Binder variants against a Uma2 family endonuclease

The target is a Uma2 family endonuclease from a Caldilineaceae bacterium.

Target sequence: MTTLFADYDLAKYDEEIAPEELTELGSFNHSYLQTKLAVLLFALEDYTALTELSLDVSGLDDKILRAKFKDSIKPDISVYSRRALDITEDVLKMAEMPLLAIEILSPMQAVQSLIDKVHAYFALGVRSCWIVYPYNRSVTVYTSPKTFTTYSTGDVVDETLNLRLPLAEIFS

Starting minibinder sequence: QSALEALVQRIARELLRALRSGEGVTLEEFMEYFRQQYEEGDGDDEGDYQALAAIMEHRYLFFKRLVERQRQ

The predicted pose of the binder on its target:
């Protein structure tokens, strides 16, 4: 039995008391920001931004962590060096890790899932990871699981990718 | 299932109960309480805390709005 706490399950607890408009705001806001960021990043000449791309986790040496993801892990946005669409060679699970993986916080975000994703990305060789916080209009840039900077005004700066985006452009 | 998931569930329940009882719990007070609870439960990873804190801040704002709407 996964519920050792008979009184409450966090997902059930939140679902039972969440107002419909707050739940919808989370889903709309998540989709909105995913689209906005993907557009801004895809427009950069040096990069290709992809949404919902499945990444192969077979290279993750930590067997306990790997088992949590089954066959793949899927960032909200994956950022690669510039590359072109090849309609003759489709890839179902990407073996090459992105330079940057972006997670946009949802209202019902499972706590352990987010933490596990951040650790997995760096263990797989992703160079930077962003967590985007819609409610407070901020972005945290991780360069390792323990090294991070949070931006709430001005520009988001990712020195690893030599990348800068105005927060005002992201959250407009 | 995990110890972190259990901590989040307990603290969220405590917060909702406090807000429904009319206690004036500020975001700052709640986040300080959460940090103390995280540290007491073996938490010392600042990166993990940063991710958890973002979730807990969102929970606070969500519950506060919920309680305010229920009073109307």
């Amino acid at each position: 039995m996964t519920t050792l706490f008979a009184d409450y399950d966090l997902a059930k607890y939140d679902e039972e008391i969440a107002p419909e408009e707050l739940t919808e705001l989370g889903s709309f806001n998540h989709s909105y920001l995913q689209t906005k960021l993907a557009v801004l990043l895809f427009a950069l000449e040096d990069y290709t931004a992809l949404t919902e791309l499945s990444l192969d986790v077979s290279g993750l040496d930590d067997k306990i962590l790997r088992a949590k993801f089954k066959d793949s892990i899927k960032p909200d946005i994956s950022v690669y060096s510039r590359r072109a669409l090849d309609i003759t060679e489709d890839v179902l699970k990407m073996a090459e890790m992105p330079l940057l993986a972006i997670e946009i916080l949802s209202p019902m975000q499972a706590v352990q899932s987010l933490i596990d994703k951040v650790h997995a990305y760096f263990a797989l060789g992703v160079r930077s990871c962003w967590i985007v916080y819609p409610y407070n209009r901020s972005v945290t840039v991780y360069t390792s699981p323990k090294t991070f900077t949070t931006y709430s005004t001005g520009d988001v700066v990712d020195e690893t990718l030599n990348l800068r985006l105005p927060l005002a452009e992201i959250f407009s | 299932q995990s110890a972190l998931e259990a901590l989040v569930q307990r603290i969220a329940r405590e917060l909702l109960r406090a807000l429904r009882s009319g206690e004036g719990v500020t975001l700052e007070e709640f986040m300080e309480y959460f940090r103390q609870q995280y540290e007491e439960g073996d938490g010392d990873d600042e990166g993990d805390y940063q991710a958890l804190a973002a979730i807990m801040e969102h929970r606070y704002l969500f519950f506060k709005r919920l309680v305010e709407r229920q009073r109307q």

All structures and binding effects described here are computed, not measured.

1. Changing binder Leu52 to Phe and Phe62 to Val weakens predicted binding. In the starting template, Leu52 rests against target Val111 and Ile115, and Phe62 against target Leu22, both from helix 3. The variant cannot be placed reliably; crowding at 52 or lost hydrophobic bulk at 62 could be responsible.

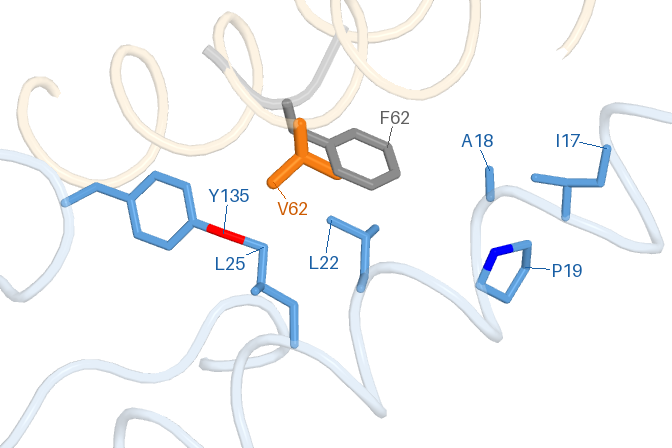
Phe62 to Val near target Leu22, Leu25 and Tyr135, with the old side chain gray, the new one orange and target residues blue. Dashes in these pictures mark polar contacts in a single prediction; a bond that most other predictions lack is treated as absent in the text.

2. With Ala54 to Ile and Phe63 to Arg, predicted binding is weaker. The template's Ala54 meets target Tyr133, and Phe63 meets target Tyr13. No dependable pose emerges, but branched Ile may be too large for its site, and Arg replaces a nonpolar ring with a charge.

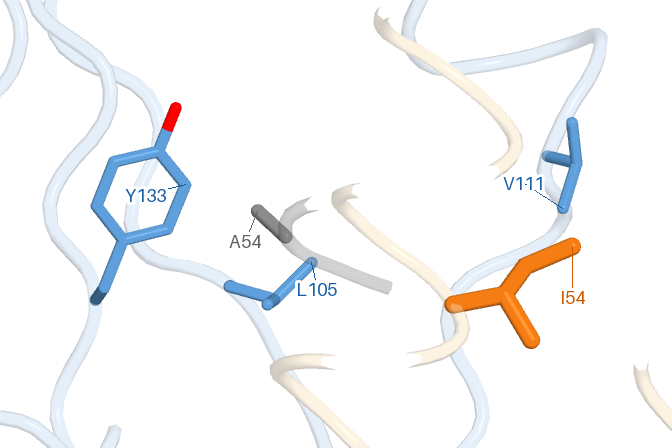
Ala54 to Ile, overlaid on the template's pose, near target Leu105, Val111 and Tyr133.

3. Glu5 to Asp and Leu52 to Val give stronger predicted binding. On helix 1, the shorter Asp5 keeps the hydrogen bond to the target's Gln112 backbone and adds one to that of Val111. Val52 still touches target Val111 and Ile115. Binder Leu4 now reaches Val111, while Gln50 leaves target Tyr142. Shorter side chains may let the helices sit closer. This variant becomes the template.

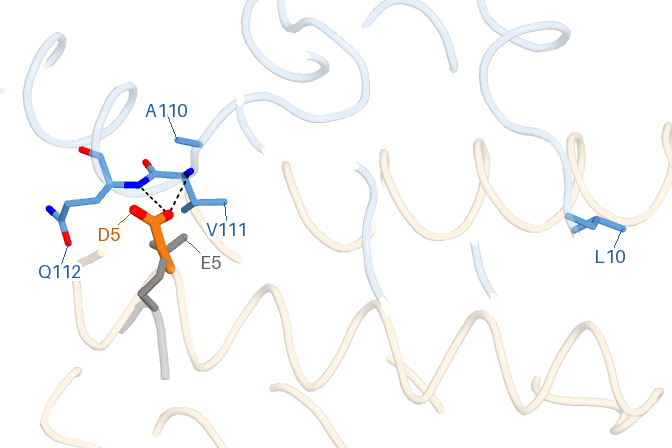
Glu5 to Asp near target Ala110, Val111 and Gln112.

4. Predicted binding weakens with Leu4 to Gln, Arg20 to Glu and Leu66 to Phe. In the template, Leu4 touches target Val111, Arg20 forms a salt bridge with target Asp14, and Leu66 has no stable partner. The new pose is uncertain, though Glu20 would plausibly repel Asp14.

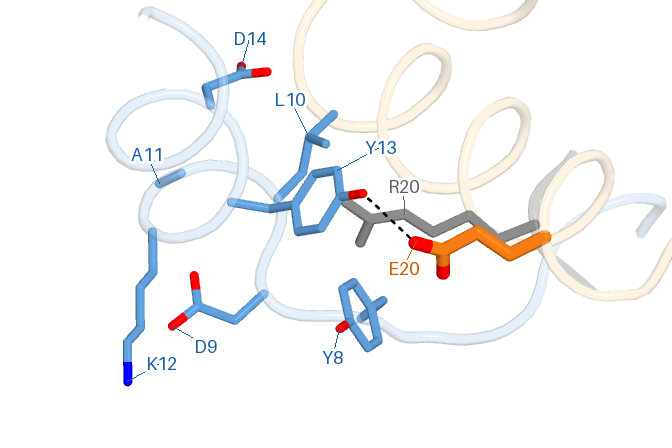
Arg20 to Glu near target Lys12, Tyr13 and Asp14.

5. Ala54 to Gly together with Leu61 to Trp strengthens predicted binding. Where Ala54 lay against target Tyr133, Gly54 only grazes Leu105, Tyr133 and Asn136. Trp61 keeps the contact with target Tyr135, offering a broader surface. The pose shifts, bringing binder Asp5 against target Val111 and giving Ala51 a backbone hydrogen bond to target Tyr142. Removing the methyl group may allow a closer approach. Both changes enter the template.

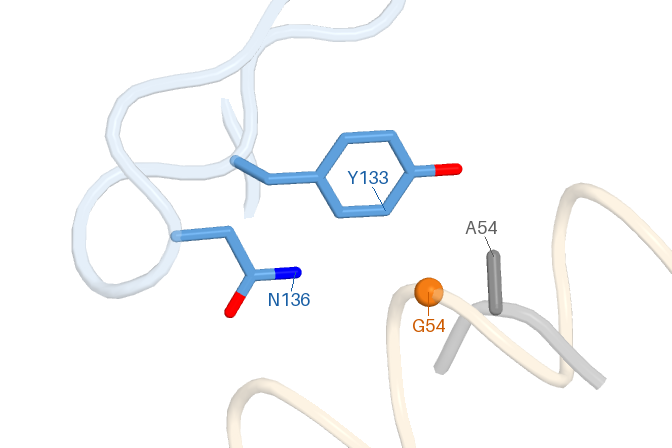
Ala54 to Gly beside target Tyr133 and Asn136.

6. For Arg20 to Lys and Gly47 to Pro, predicted binding is weaker. Lys20 forms a salt bridge with target Asp14, which Arg20 does not sustain in this template. Pro47 touches target Pro145 and Lys146 but loses glycine's backbone hydrogen bond to Tyr142, perhaps because proline is rigid and lacks an amide hydrogen. The contacts gained in variant 5 by binder Asp5 and Ala51 also disappear.

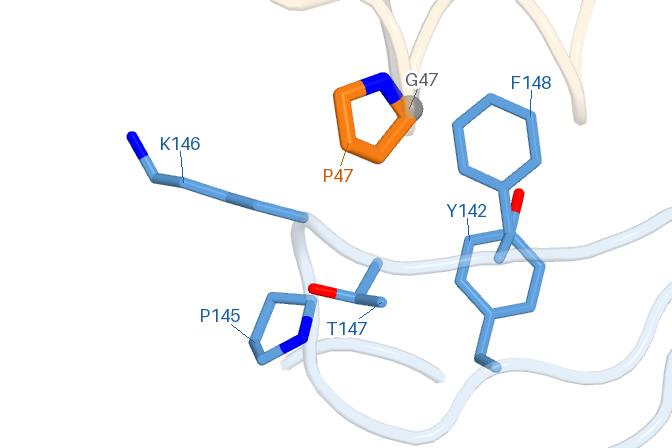
Gly47 to Pro near target Tyr142, Pro145 and Lys146.

7. Leu4 to Tyr and Glu57 to Ala make predicted binding much weaker. The template's Leu4 touches target Val111, and Glu57 lies along target Asn136. A ring may fit poorly at 4, or Ala may be too short at 57, but without a reliable pose the cause is unresolved.

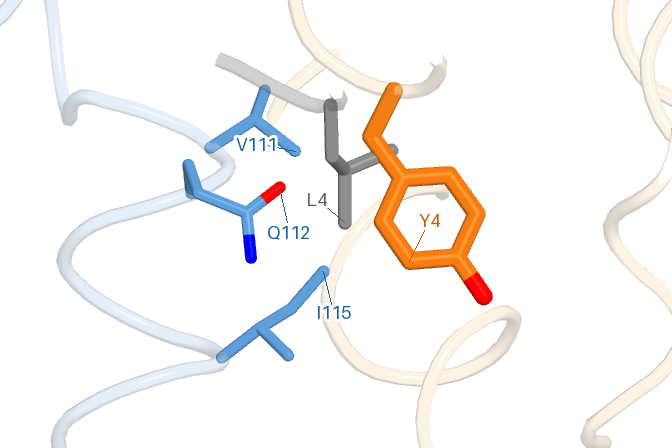
Leu4 to Tyr near target Val111, Gln112 and Ile115.

8. Combining Asp45 to Tyr with Phe62 to Ser leaves predicted binding much weaker. Asp45, in a binder loop, only skims target Pro145 and Lys146, whereas Phe62 sits against target Leu22 and Leu25. The variant's placement is uncertain. As in variant 1, a small residue at 62 may leave a hydrophobic patch uncovered.

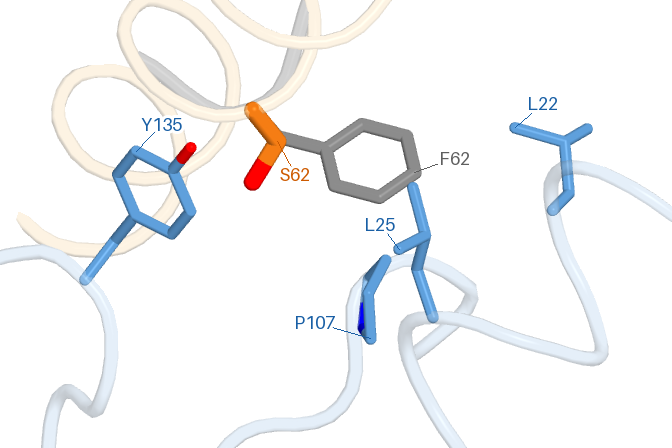
Phe62 to Ser, overlaid on the template's pose, near target Leu22, Leu25 and Tyr135.

9. With Glu32 to Ala, Ile55 to Val and Trp61 to Tyr, predicted binding is stronger. Position 32, on helix 2, has no lasting target contact either way. Val55 keeps target Leu105 and Val111 but loses Leu114, and Tyr61 trades target Tyr135 for a slight contact with Asn136. Binder Arg20 regains its salt bridge to target Asp14, while Asp5 no longer rests on Val111. These contacts do not readily explain the gain. All three changes are carried forward.

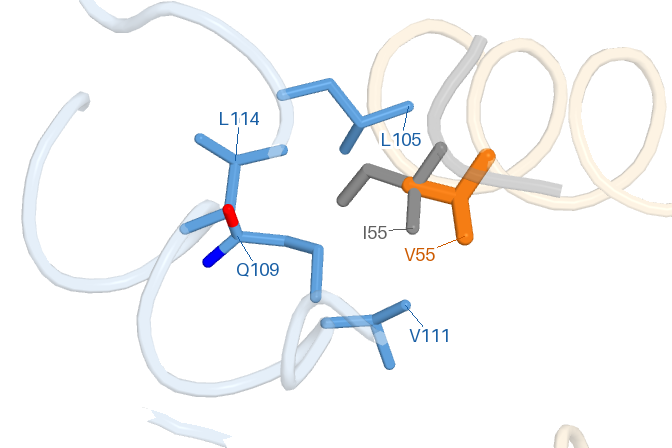
Ile55 to Val near target Leu105, Val111 and Leu114.

10. Glu23 to Arg and Glu29 to Gln leave predicted binding about the same. Neither glutamate had a stable partner. Arg23, in a loop, hydrogen-bonds to the target's Leu4 backbone, and Gln29 brushes the same residue. Binder Arg17 reaches target Tyr8 and Tyr13, and Tyr33 reaches target Thr3, but the Arg20 salt bridge is lost. Contacts near the target's N-terminus seem to add little, and the template stays.

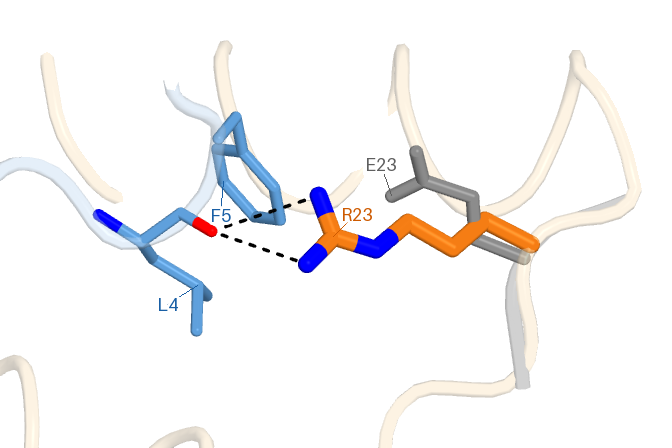
Glu23 to Arg near target Leu4 and Phe5, with the old binder overlaid on the new pose.

11. Leu4 to Lys and Phe62 to Tyr yield stronger predicted binding. Lys4 contacts target Ile115 instead of Val111, presumably through its flexible hydrocarbon stem. Phe62 lay among target Tyr8, Tyr13 and Tyr135 in this template. Tyr62 rests against Leu22, Leu25 and Tyr135 and hydrogen-bonds to the target backbone at Glu21 and Leu22, so its hydroxyl may anchor the ring.

Binder Gly54 and His58 gain backbone hydrogen bonds to target Asn136, and Arg59 bonds to the target's Pro107 backbone. The links from binder Arg20 to Asp14 and Gln50 to Thr140 are lost. This variant becomes the template.

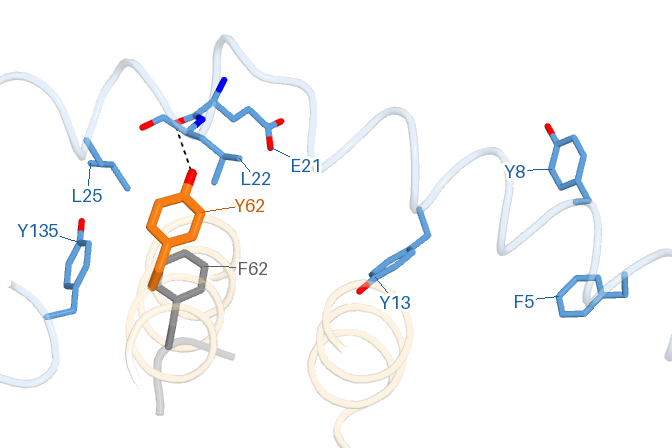
Phe62 to Tyr near target Glu21, Leu22, Leu25 and Tyr135.

12. Predicted binding is weaker after Glu14 to Gln and Glu29 to Gln. Neither glutamate held the target, and of the replacements only Gln14 grazes it, at Tyr13. Binder His58 reaches target Pro107, but hydrogen bonds from Ala51, Gly54 and Arg59 to target Tyr133, Asn136 and Pro107, respectively, are lost. The effect appears indirect.

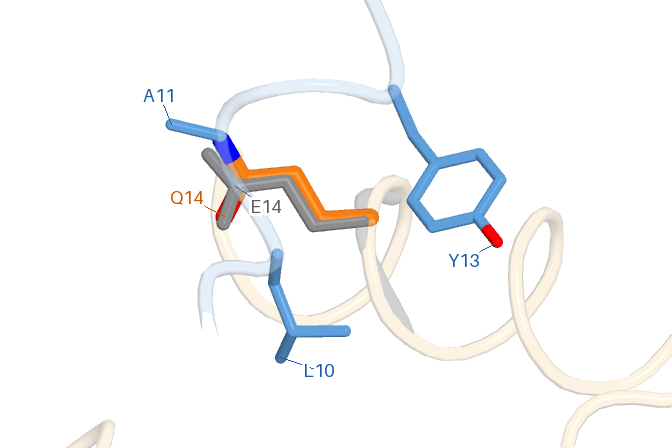
Glu14 to Gln near target Leu10 and Tyr13, with the old binder overlaid on the new pose.

13. Ser21 to Ala, Glu23 to Arg and Gly47 to Asp weaken predicted binding. Ala21 and Arg23 make new contacts with target Tyr8 and Phe5. Asp47 forms a salt bridge with target Lys146 in place of the backbone bond to Tyr142. Although binder His58 and Arg59 gain contacts, Glu46 leaves target Phe148 and Ala51 loses its bonds to Tyr133 and Tyr142. A side chain at 47 may push helix 3 off these strands.

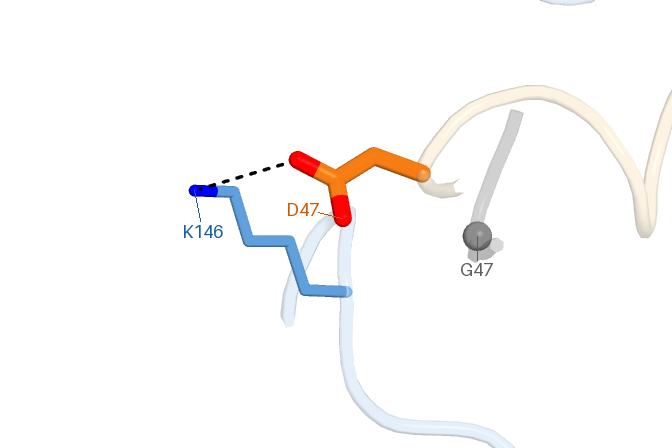
Gly47 to Asp beside target Lys146, with the old binder overlaid on the new pose.

14. With Gln9 to Asn, Glu14 to Gln and Glu23 to Arg, predicted binding is weaker. The original residues have no stable target partners, nor does Asn9. Gln14 touches target Leu10, and Arg23 bonds to the target's Leu4 backbone. Binder Gln50, Glu57 and His58 gain contacts, but the hydrogen bonds lost in variant 12 vanish again, which casts suspicion on the shared Gln14.

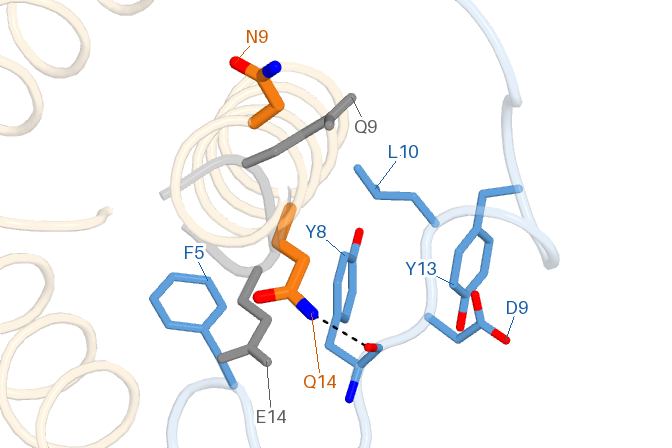
Glu14 to Gln and Gln9 to Asn near target Tyr8, Leu10 and Tyr13.

15. Glu29 to Gln and Gly47 to Asp give much weaker predicted binding. Gln29 merely brushes target Leu4. Asp47 again exchanges the Tyr142 bond for a salt bridge with target Lys146, and binder Glu46 and Ala51 lose the same contacts as in variant 13. A new bond from Arg59 to the target's Gln109 backbone does not compensate. Since Gln29 was tolerated in variant 10, Asp47 is the likelier cause.

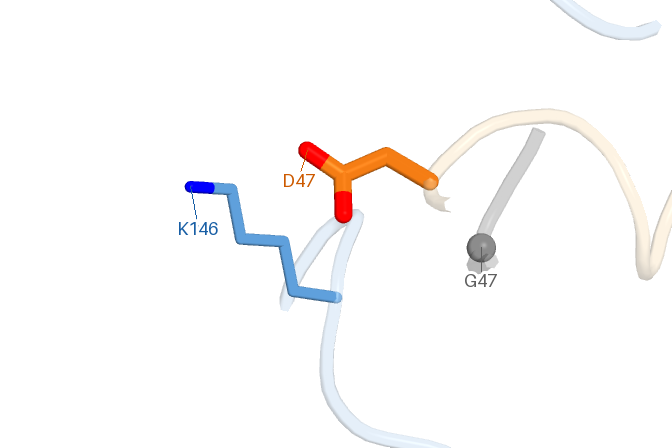
Gly47 to Asp near target Lys146, with the old binder overlaid on the new pose.

16. Predicted binding is much weaker with Ile11 to Pro and Arg59 to Gln. Position 11 has no stable target contact either way, but proline could distort helix 1. The shorter Gln59 loses the bond to the target's Pro107 backbone. Binder Lys4 and Gln50 gain contacts, while Asp5, Ala51 and Gly54 lose hydrogen bonds to target Gln112, Tyr133 and Asn136, respectively.

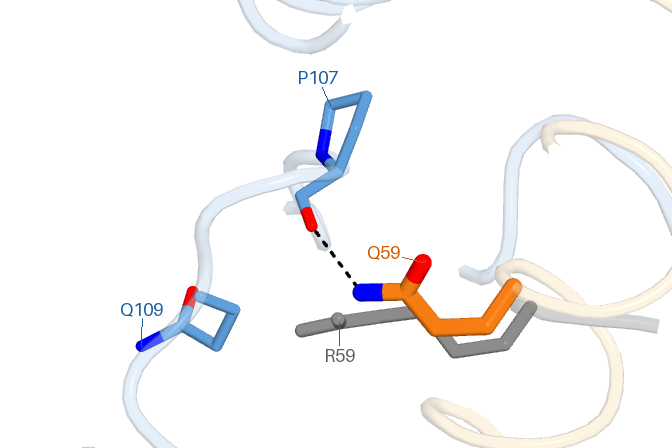
Arg59 to Gln near target Pro107 and Gln109.

Variant 11, which also carries the changes from variants 3, 5 and 9, is the best overall. Its interface is modelled with confidence, and its predicted binding is much stronger than the starting design's.

Final sequence: QSAKDALVQRIARELLRALRSGEGVTLEEFMAYFRQQYEEGDGDDEGDYQAVAGVMEHRYYYFKRLVERQRQ

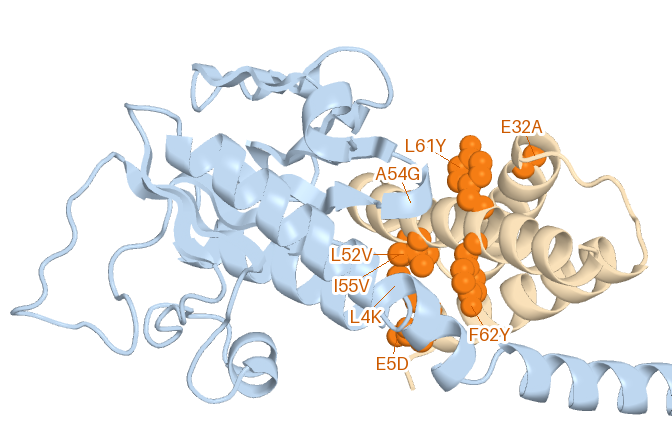
The whole final complex, with the target pale blue, the binder pale orange and side chains that differ from the start as orange spheres.

Changes were always made in combination, so preferences at single positions are inferred. The predictions favor a binder whose helix 3 lies close to the target, with Gly47, Ala51 and Gly54 leaving room for backbone hydrogen bonds to target Tyr142, Tyr133 and Asn136. Compact hydrophobic residues, Val52 and Val55, suit the patch formed by target Leu105, Val111 and Ile115. Position 62 favors an aromatic ring against target Leu22, Leu25 and Tyr135, preferably Tyr for its hydroxyl. Tyr61 and Glu57 sit by target Asn136, and the long Arg59 reaches the target's Pro107 backbone.

On helix 1, the predictions favor a short Asp5 facing the target backbone at Val111 and Gln112, Lys4 beside target Ile115, and a positive residue at 20 near target Asp14 and Glu16. They disfavor replacing Gly47, bulk at 52 or 54, small residues at 62, proline within helix 1, and peripheral contacts gained at the expense of the hydrogen bonds along helix 3.